# Antibody Fv designs against a phage tail protein from Pseudomonadota

Target sequence: MQVTGRVFITVKGQRLRSKEGAKLRNFGEVERTGVEADTGVAGYKEATRIPEIECTLIHASDTSLSDLLNIKSENISFDTDTGRSYVLRGAWCTGAFELASGELNVKFQGMKCEEA

Starting Fv, with the heavy (H:) and light (L:) chains each numbered sequentially: VH: DVQLQESGPSLVKPSQTLSLTCSVTGDSLGLGIHSWIRKFPGNRLEYMGYVNFNGDTGYNPSLKSRISITRDTSKNQYYLDLNSVTTEDTATYYCANDDIEYWGQGTLVTVSA VL: DIVLTQSPATLSVTPGNSVSLSCRASQSVTKFSHWYQQKSHESPRLLIKYMKTLGSGIPSRFRGRGRGTRFRLSINSVETEDFGMYFCQQDYGSVYTFGGGTKLEIK

Structure prediction before any mutation:
């Protein structure tokens, strides 16, 4: 999945104060890996992968680490500045940690990712 | 494909607990999110809450002290309990799956003395 | 809570004509608006998800469009099986809400 420049991430109708560089991984929920044979490339094998959003949030006084960690089944939008929208359905926070004063690294995973 | 069916009493007395069962076929409870929605007389729909694949719940704040949604994965069932009902809880109750995509047939529950 | 207001409350139409139903949200829901149909004695049926995307098995005479706070459901060449109730719904906010419904009836 390619990552565009500016991305807007929304949870429960609230836009998160995210920095540039947010990533959407494993759109389509599969990964295909090439398989080699003695005579050349034989094809590919397929594995299920969990769709994921990773971002860095600007930690304001109204942002709670516990609120983020309590996200257990929400629809999270990933909206690009090119007008594309993606929805991570049934999403949960897999972890959040402080990178530096005022910044949080956050990951969300979900049941399915759809383009809206 | 998934099919959902509500079951339970059609008449409940005020102050009692309304208890309903949703039975699911063609899918498992571990595959998605299961919701309860009700339709009042006059066609007003209200989202009540959900239970997810891990058993976590989220409830409409208007109901949060009275509602419980649970599941039994061995039976492919999930349950609604609504405590301390009044006549204003009279409605058709639906269960739904996968972000309100698949709905049960609905069951009318009347709350009266 | 995000309030969804549907208009008109009742819409009378002769089969074969086209109609448009409106839904207005009290605040932007971005693309998180959906449309449901409910015929007499049936369960609601998903028609449109994410503003524009047809639900599974939904005929192409149904079309959704909109922006942020204003959404429309259009039905080209209404058929007799289309009469019933239509609800918009949002799952953007922390509490999911439905519109009050539009009844589509034969003129």
């Amino acid at each position: 999945m390619q990552v565009t420049g500016r991305v807007f991430i929304t949870v429960k109708g609230q836009r998160l104060r995210s920095k540039e560089g947010a990533k959407l991984r494993n759109f389509g929920e599969v990964e295909r890996t090439g398989v080699e044979a003695d005579t050349g490339v034989a094809g590919y094998k397929e594995a299920t992968r969990i769709p994921e959003i990773e971002c860095t949030l600007i930690h304001a006084s109204d942002t709670s680490l516990s609120d983020l960690l309590n996200i257990k089944s929400e629809n999270i939008s990933f909206d690009t500045d090119t007008g594309r929208s993606y929805v991570l359905r049934g999403a949960w926070c897999t972890g959040a940690f402080e990178l530096a004063s005022g910044e949080l690294n956050v990951k969300f995973q979900g049941m399915k990712c759809e383009e809206a | 494909d998934v099919q959902l069916q509500e079951s339970g009493p059609s008449l409940v007395k005020p102050s009692q607990t309304l208890s309903l069962t949703c039975s699911v076929t063609g899918d498992s409870l571990g595959l998605g999110i299961h919701s309860w929605i009700r339709k009042f007389p006059g066609n007003r729909l209200e989202y009540m809450g959900y239970v997810n694949f891990n058993g976590d719940t989220g409830y409409n704040p208007s109901l949060k002290s009275r509602i419980s949604i649970t599941r039994d994965t061995s039976k492919n069932q999930y349950y609604l309990d609504l405590n301390s009902v009044t006549t204003e809880d009279t409605a058709t109750y639906y269960c739904a799956n996968d972000d309100i995509e698949y709905w049960g047939q609905g069951t009318l529950v009347t709350v009266s003395a | 809570d995000i309030v969804l207001t549907q208009s008109p409350a009742t819409l009378s139409v002769t089969p074969g004509n086209s109609v448009s139903l409106s839904c207005r949200a009290s605040q932007s829901v971005t693309k998180f608006s959906h449309w449901y149909q409910q015929k007499s004695h049936e369960s609601p049926r998903l028609l449109i998800k994410y503003m524009k995307t047809l639900g599974s098995g939904i005929p192409s005479r149904f079309r959704g469009r909109g922006r942020g706070t204003r959404f429309r459901l259009s039905i080209n060449s209404v058929e007799t099986e289309d009469f019933g109730m239509y609800f918009c719904q949002q799952d953007y906010g922390s509490v999911y809400t439905f519109g009050g419904g539009t009844k589509l009836e034969i003129k």

All structures here are computer models, and the binding outcomes are predicted from them rather than measured.

## Design 1

The change is I to S at position H:33, in CDR-H1, where the isoleucine grazes target residues S73 and G90 (target residues carry no prefix). In this variant, predicted recognition of the target is far poorer than in the reference, the best design so far. No reliable bound arrangement emerges, and such faint original contacts do not explain the drop.

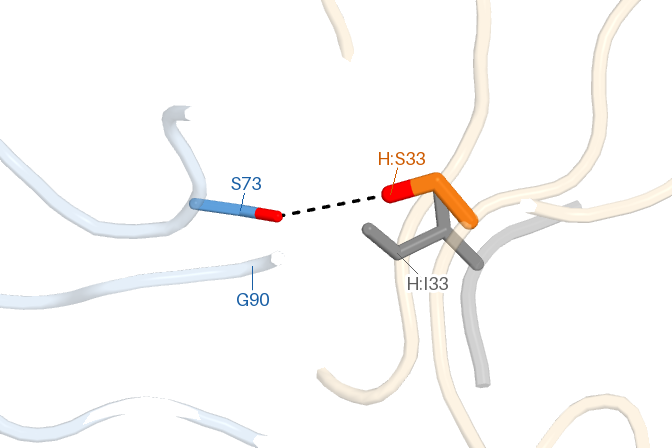
I to S at H:33 near S73 and G90, with the old side chain gray, the new one orange and target residues blue. Dashes in these pictures mark polar contacts in a single prediction; the text goes by what most predictions agree on, which may be fewer bonds.

## Design 2

The change is F to K at L:32, in CDR-L1, whose ring rests against strand residues S77 and V87. It is predicted to weaken binding greatly. The model finds no convincing placement, probably because a flexible, charged chain is a poor cover for the nonpolar V87.

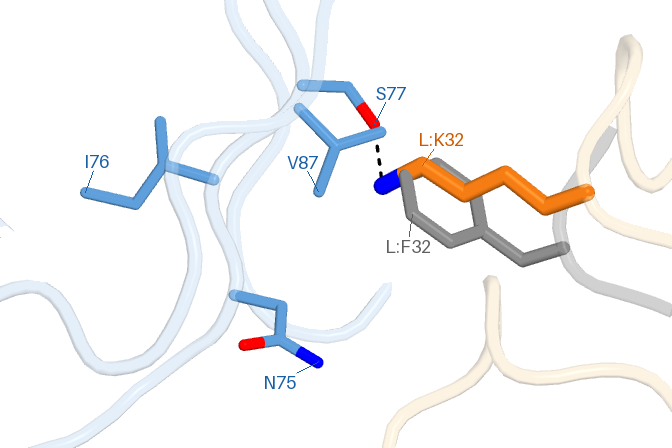
F to K at L:32, with target N75, I76, S77 and V87.

## Design 3

Two changes come together: D to T at H:56, in CDR-H2, and K to N at L:31, in CDR-L1. The aspartate lies against K72 and the lysine against A116. The modelled variant associates far less readily than the reference. Its placement is uncertain. Removing an acid beside K72 may hurt, but the two effects cannot be separated.

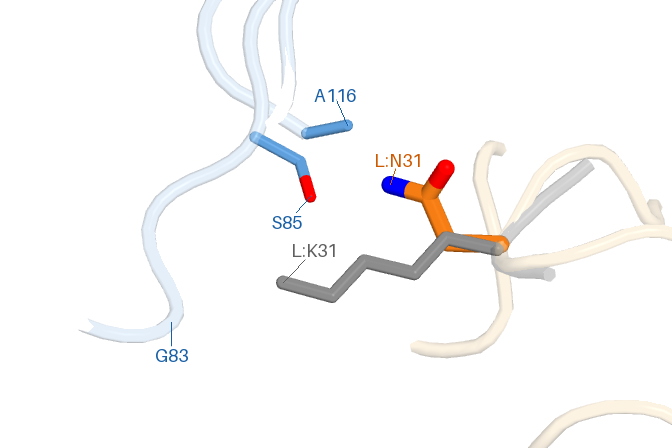
K to N at L:31, overlaid on the earlier pose, with target G83, S85 and A116.

## Design 4

The change is D to Q at H:99, in CDR-H3, where the aspartate contacts R89 and forms a salt bridge with it. We'd expect weaker binding than the reference's. No dependable complex results, plausibly because a neutral amide cannot balance the arginine's charge.

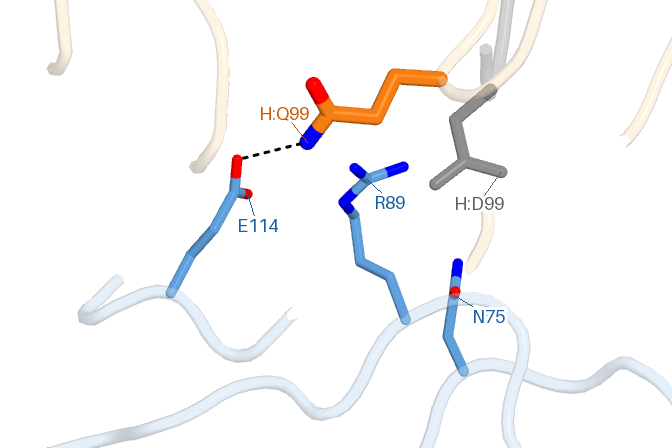
D to Q at H:99, with target N75, R89 and E114.

## Design 5

The changes are F to Y at H:53, in CDR-H2, and K to F at framework position L:49. The phenylalanine sits against W92 and M111, and the lysine pairs with E114. Predicted recognition is much poorer than in the reference. The binding mode is unresolved. A hydroxyl on a hydrophobic patch, the missing charge pair, or both could be responsible.

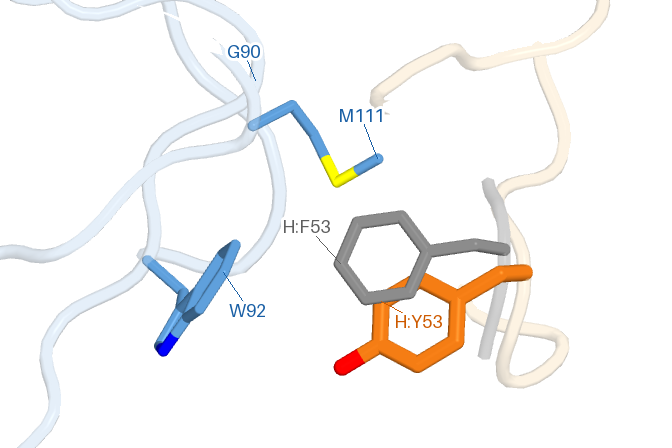
F to Y at H:53, overlaid on the earlier pose, with target G90, W92 and M111.

## Design 6

The changes are I to N at H:33 and G to K at L:93, in CDR-L3. The isoleucine brushes S73 and G90, and the glycine brushes K12 and G13. Together they are predicted to improve binding, and both enter the reference. H:N33 hydrogen-bonds to S73, while L:K93 stays at the margin of K12 and G13. Asparagine may reach a partner that the shorter serine could not, though neither change is tested alone.

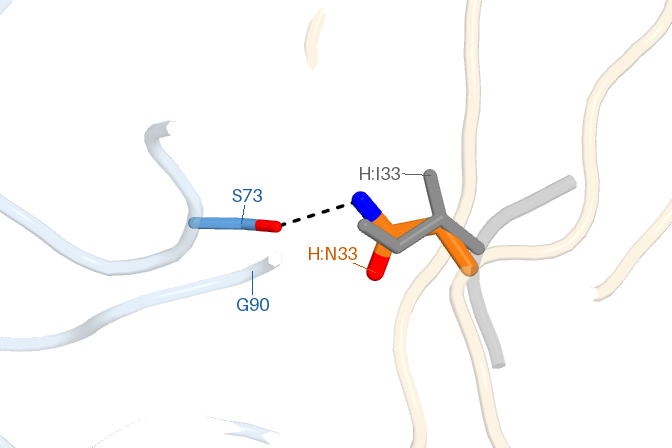
I to N at H:33, with target S73 and G90.

## Design 7

The change is Y to V at L:92, in CDR-L3, where the ring leans on T10 and G13. The variant is computed to associate more readily and becomes the reference. Valine only skims K12, G13 and N75, but L:K93 now settles against K12, while H:D99 loses its salt bridge to R89. A smaller residue may let the loop seat better, although these mixed shifts do not clearly explain the gain.

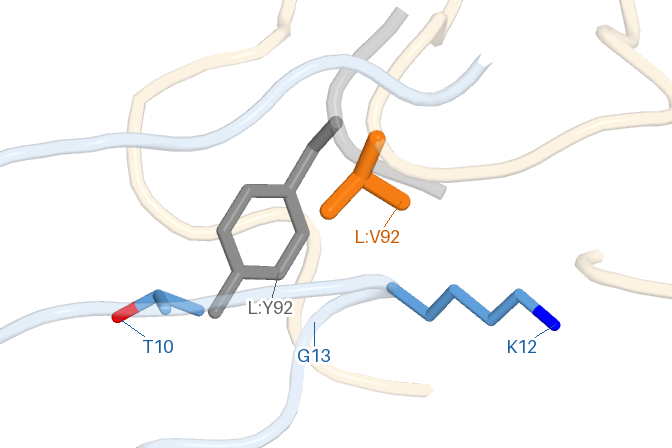
Y to V at L:92, with target T10, K12 and G13.

## Design 8

The change is Y to W at L:50, in CDR-L2. The tyrosine covers V87, E114 and A116 and hydrogen-bonds to R89 and E114. We'd expect far weaker binding than the reference's.

Tryptophan keeps the packing but not the hydrogen bonds. Elsewhere, the H:D99–K112 salt bridge and L:Y96–N75 hydrogen bond disappear, while an L:K31–D79 salt bridge and L:D91–N75 hydrogen bond form. The cause could be the added bulk or the missing hydroxyl.

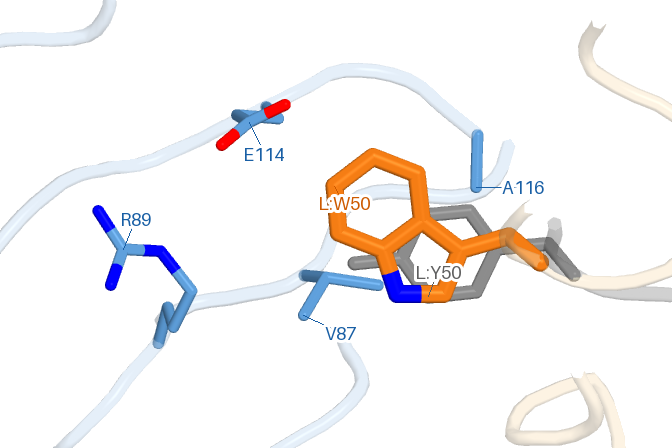
Y to W at L:50, with target V87, R89, E114 and A116.

## Design 9

The change is Y to F at L:50, removing only the hydroxyl from the tyrosine that bonds to R89 and E114. Predicted recognition is far poorer than in the reference.

The ring contacts V87, R89, E114 and A116 without hydrogen bonding. H:D56 leaves K72, and H:D99 switches its salt bridge from K112 to R89. Since both replacement rings fare badly, tyrosine's hydrogen bonds seem to be what matters.

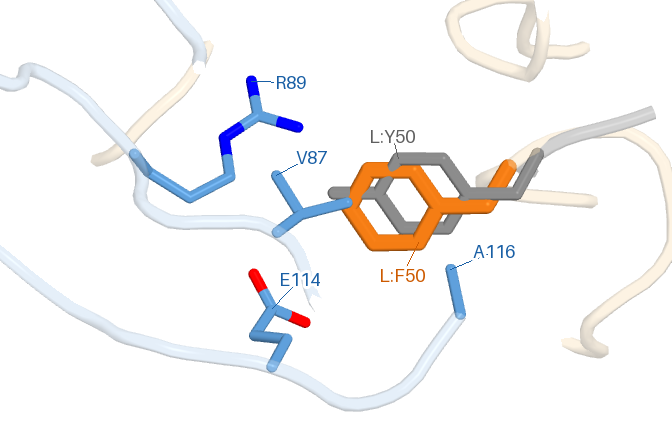
Y to F at L:50, with target V87, R89, E114 and A116.

## Design 10

The change is S to R at L:94, in CDR-L3, where the serine hydrogen-bonds to E74. It is predicted to improve binding and joins the reference. Arginine hydrogen-bonds to S73 instead, including its backbone. Its reach and multiple donor groups probably suit this exposed loop.

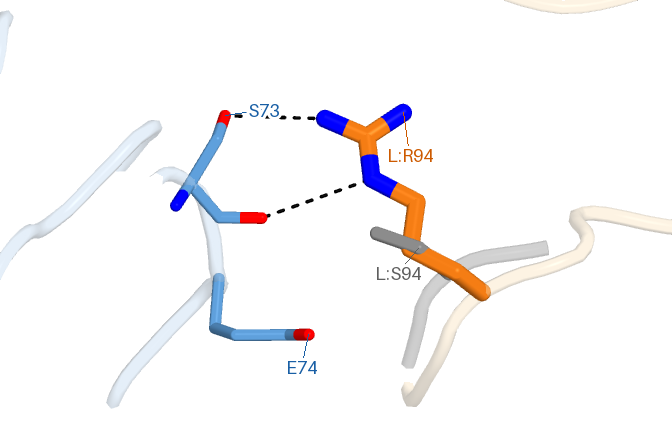
S to R at L:94, with target S73 and E74.

## Design 11

The changes are D to N at L:91 and R to H at L:94, both in CDR-L3. The aspartate has a salt bridge to R89 and a backbone hydrogen bond to N75, and the arginine bonds to S73. The modelled variant associates less readily than the reference.

L:N91 retains only the backbone bond, and L:H94 trades S73 for a backbone hydrogen bond with E74. The H:F53–W92 contact and H:D99–K112 salt bridge also go. Either change could account for the decline.

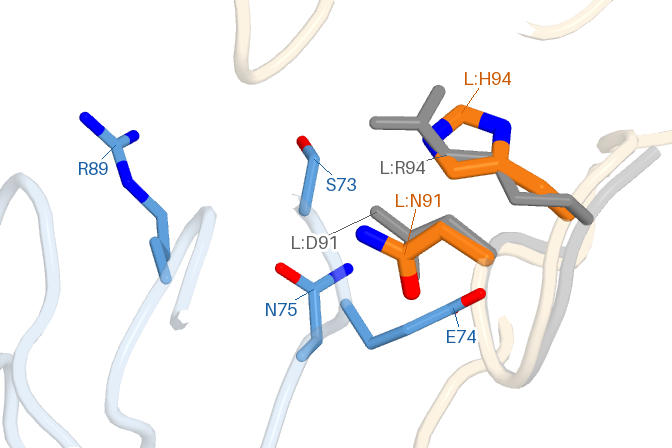
R to H at L:94 and D to N at L:91, with target S73, E74, N75 and R89.

## Design 12

The change is T to L at L:30, in CDR-L1, where the threonine only just reaches T10 and G13. We'd expect stronger binding, so this variant becomes the reference. Leucine nestles against T10, suggesting that a longer nonpolar chain closes a gap at that strand.

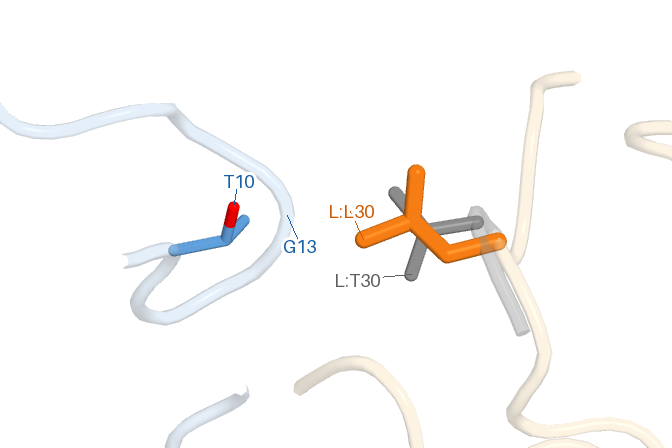
T to L at L:30, with target T10 and G13.

## Design 13

The change is D to N at L:91, now alone, at the aspartate that engages N75 and R89. Predicted recognition is poorer than in the reference. The backbone bond to N75 survives, but the R89 salt bridge is lost and H:F53 lifts off W92 and M111. Because the two side chains are nearly the same shape, charge is the likely difference.

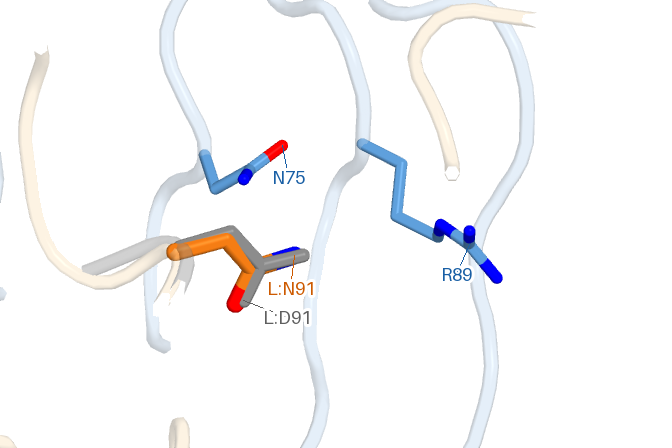
D to N at L:91, with target N75 and R89.

## Design 14

The change is D to N at H:99, which in the current reference again lies against R89 and forms a salt bridge with it. It is predicted to weaken binding. Asparagine keeps the contact without the ion pair. Together with the glutamine result, this suggests that the position needs its negative charge.

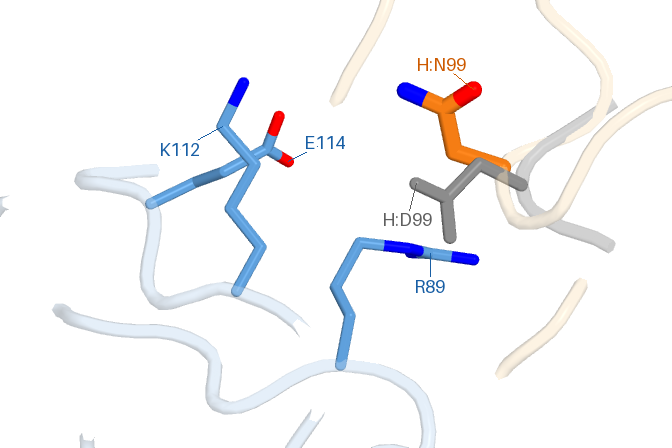
D to N at H:99, with target R89, K112 and E114.

## Design 15

The change is K to N at L:31 on its own, where the lysine now runs alongside S85 and hydrogen-bonds to it. The variant is computed to associate less readily than the reference. Asparagine preserves the hydrogen bond but loses the packing, so lysine's long aliphatic stem, or perhaps its charge, appears useful.

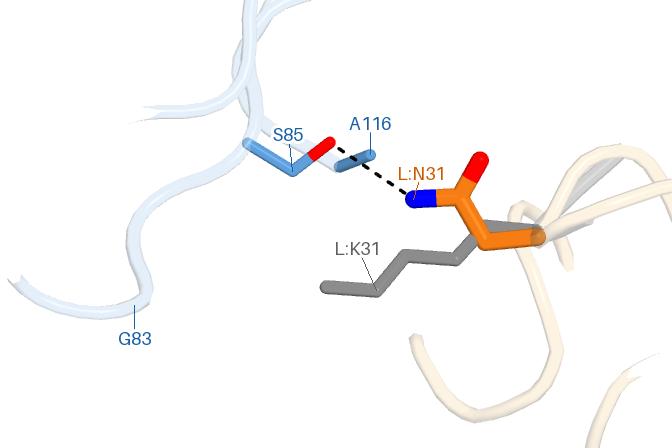
K to N at L:31, with target G83, S85 and A116.

## The best design and what the target favors

Design 12 is the best overall, with a confidently modelled interface and predicted binding far stronger than the starting Fv's. It carries H:N33, L:L30, L:V92, L:K93 and L:R94.

Final sequence: VH: DVQLQESGPSLVKPSQTLSLTCSVTGDSLGLGNHSWIRKFPGNRLEYMGYVNFNGDTGYNPSLKSRISITRDTSKNQYYLDLNSVTTEDTATYYCANDDIEYWGQGTLVTVSA VL: DIVLTQSPATLSVTPGNSVSLSCRASQSVLKFSHWYQQKSHESPRLLIKYMKTLGSGIPSRFRGRGRGTRFRLSINSVETEDFGMYFCQQDVKRVYTFGGGTKLEIK

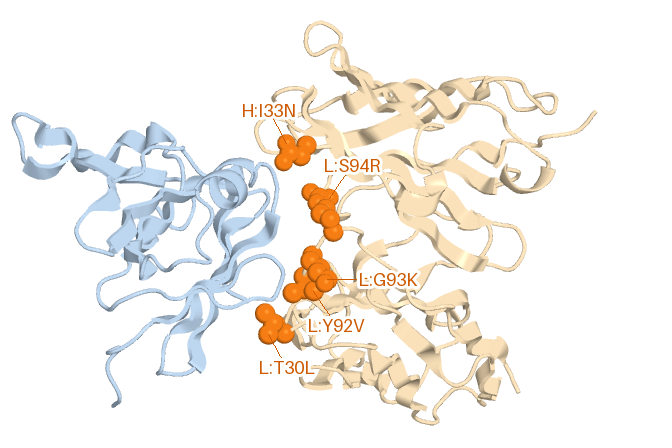
The whole final complex, with the target pale blue, the binder pale orange and side chains that differ from the start as orange spheres.

The predictions favor acids around target R89, supplied by H:D99 and L:D91, and a tyrosine at L:50 that covers V87 while bonding to R89 and E114. Further charge pairs join H:D56 to K72, H:E101 to K112 and L:K49 to E114, though none is tested in isolation.

Nonpolar contact is favored at L:F32, against N75, S77 and V87, and at L:L30, against T10. H:F53 covers W92 and M111, but is only changed as part of a pair. Long side chains suit L:94, where arginine bonds to S73, and L:31, where lysine lies along S85. Valine is preferred to tyrosine at L:92. H:N33 and L:K93 are supported only jointly, and the asparagine's bond to S73 is not evident in the final model.

The predictions argue against neutralizing either acid near R89, replacing L:Y50 with a ring that lacks its hydroxyl, putting lysine at L:32, or shortening H:33 to serine or L:31 to asparagine.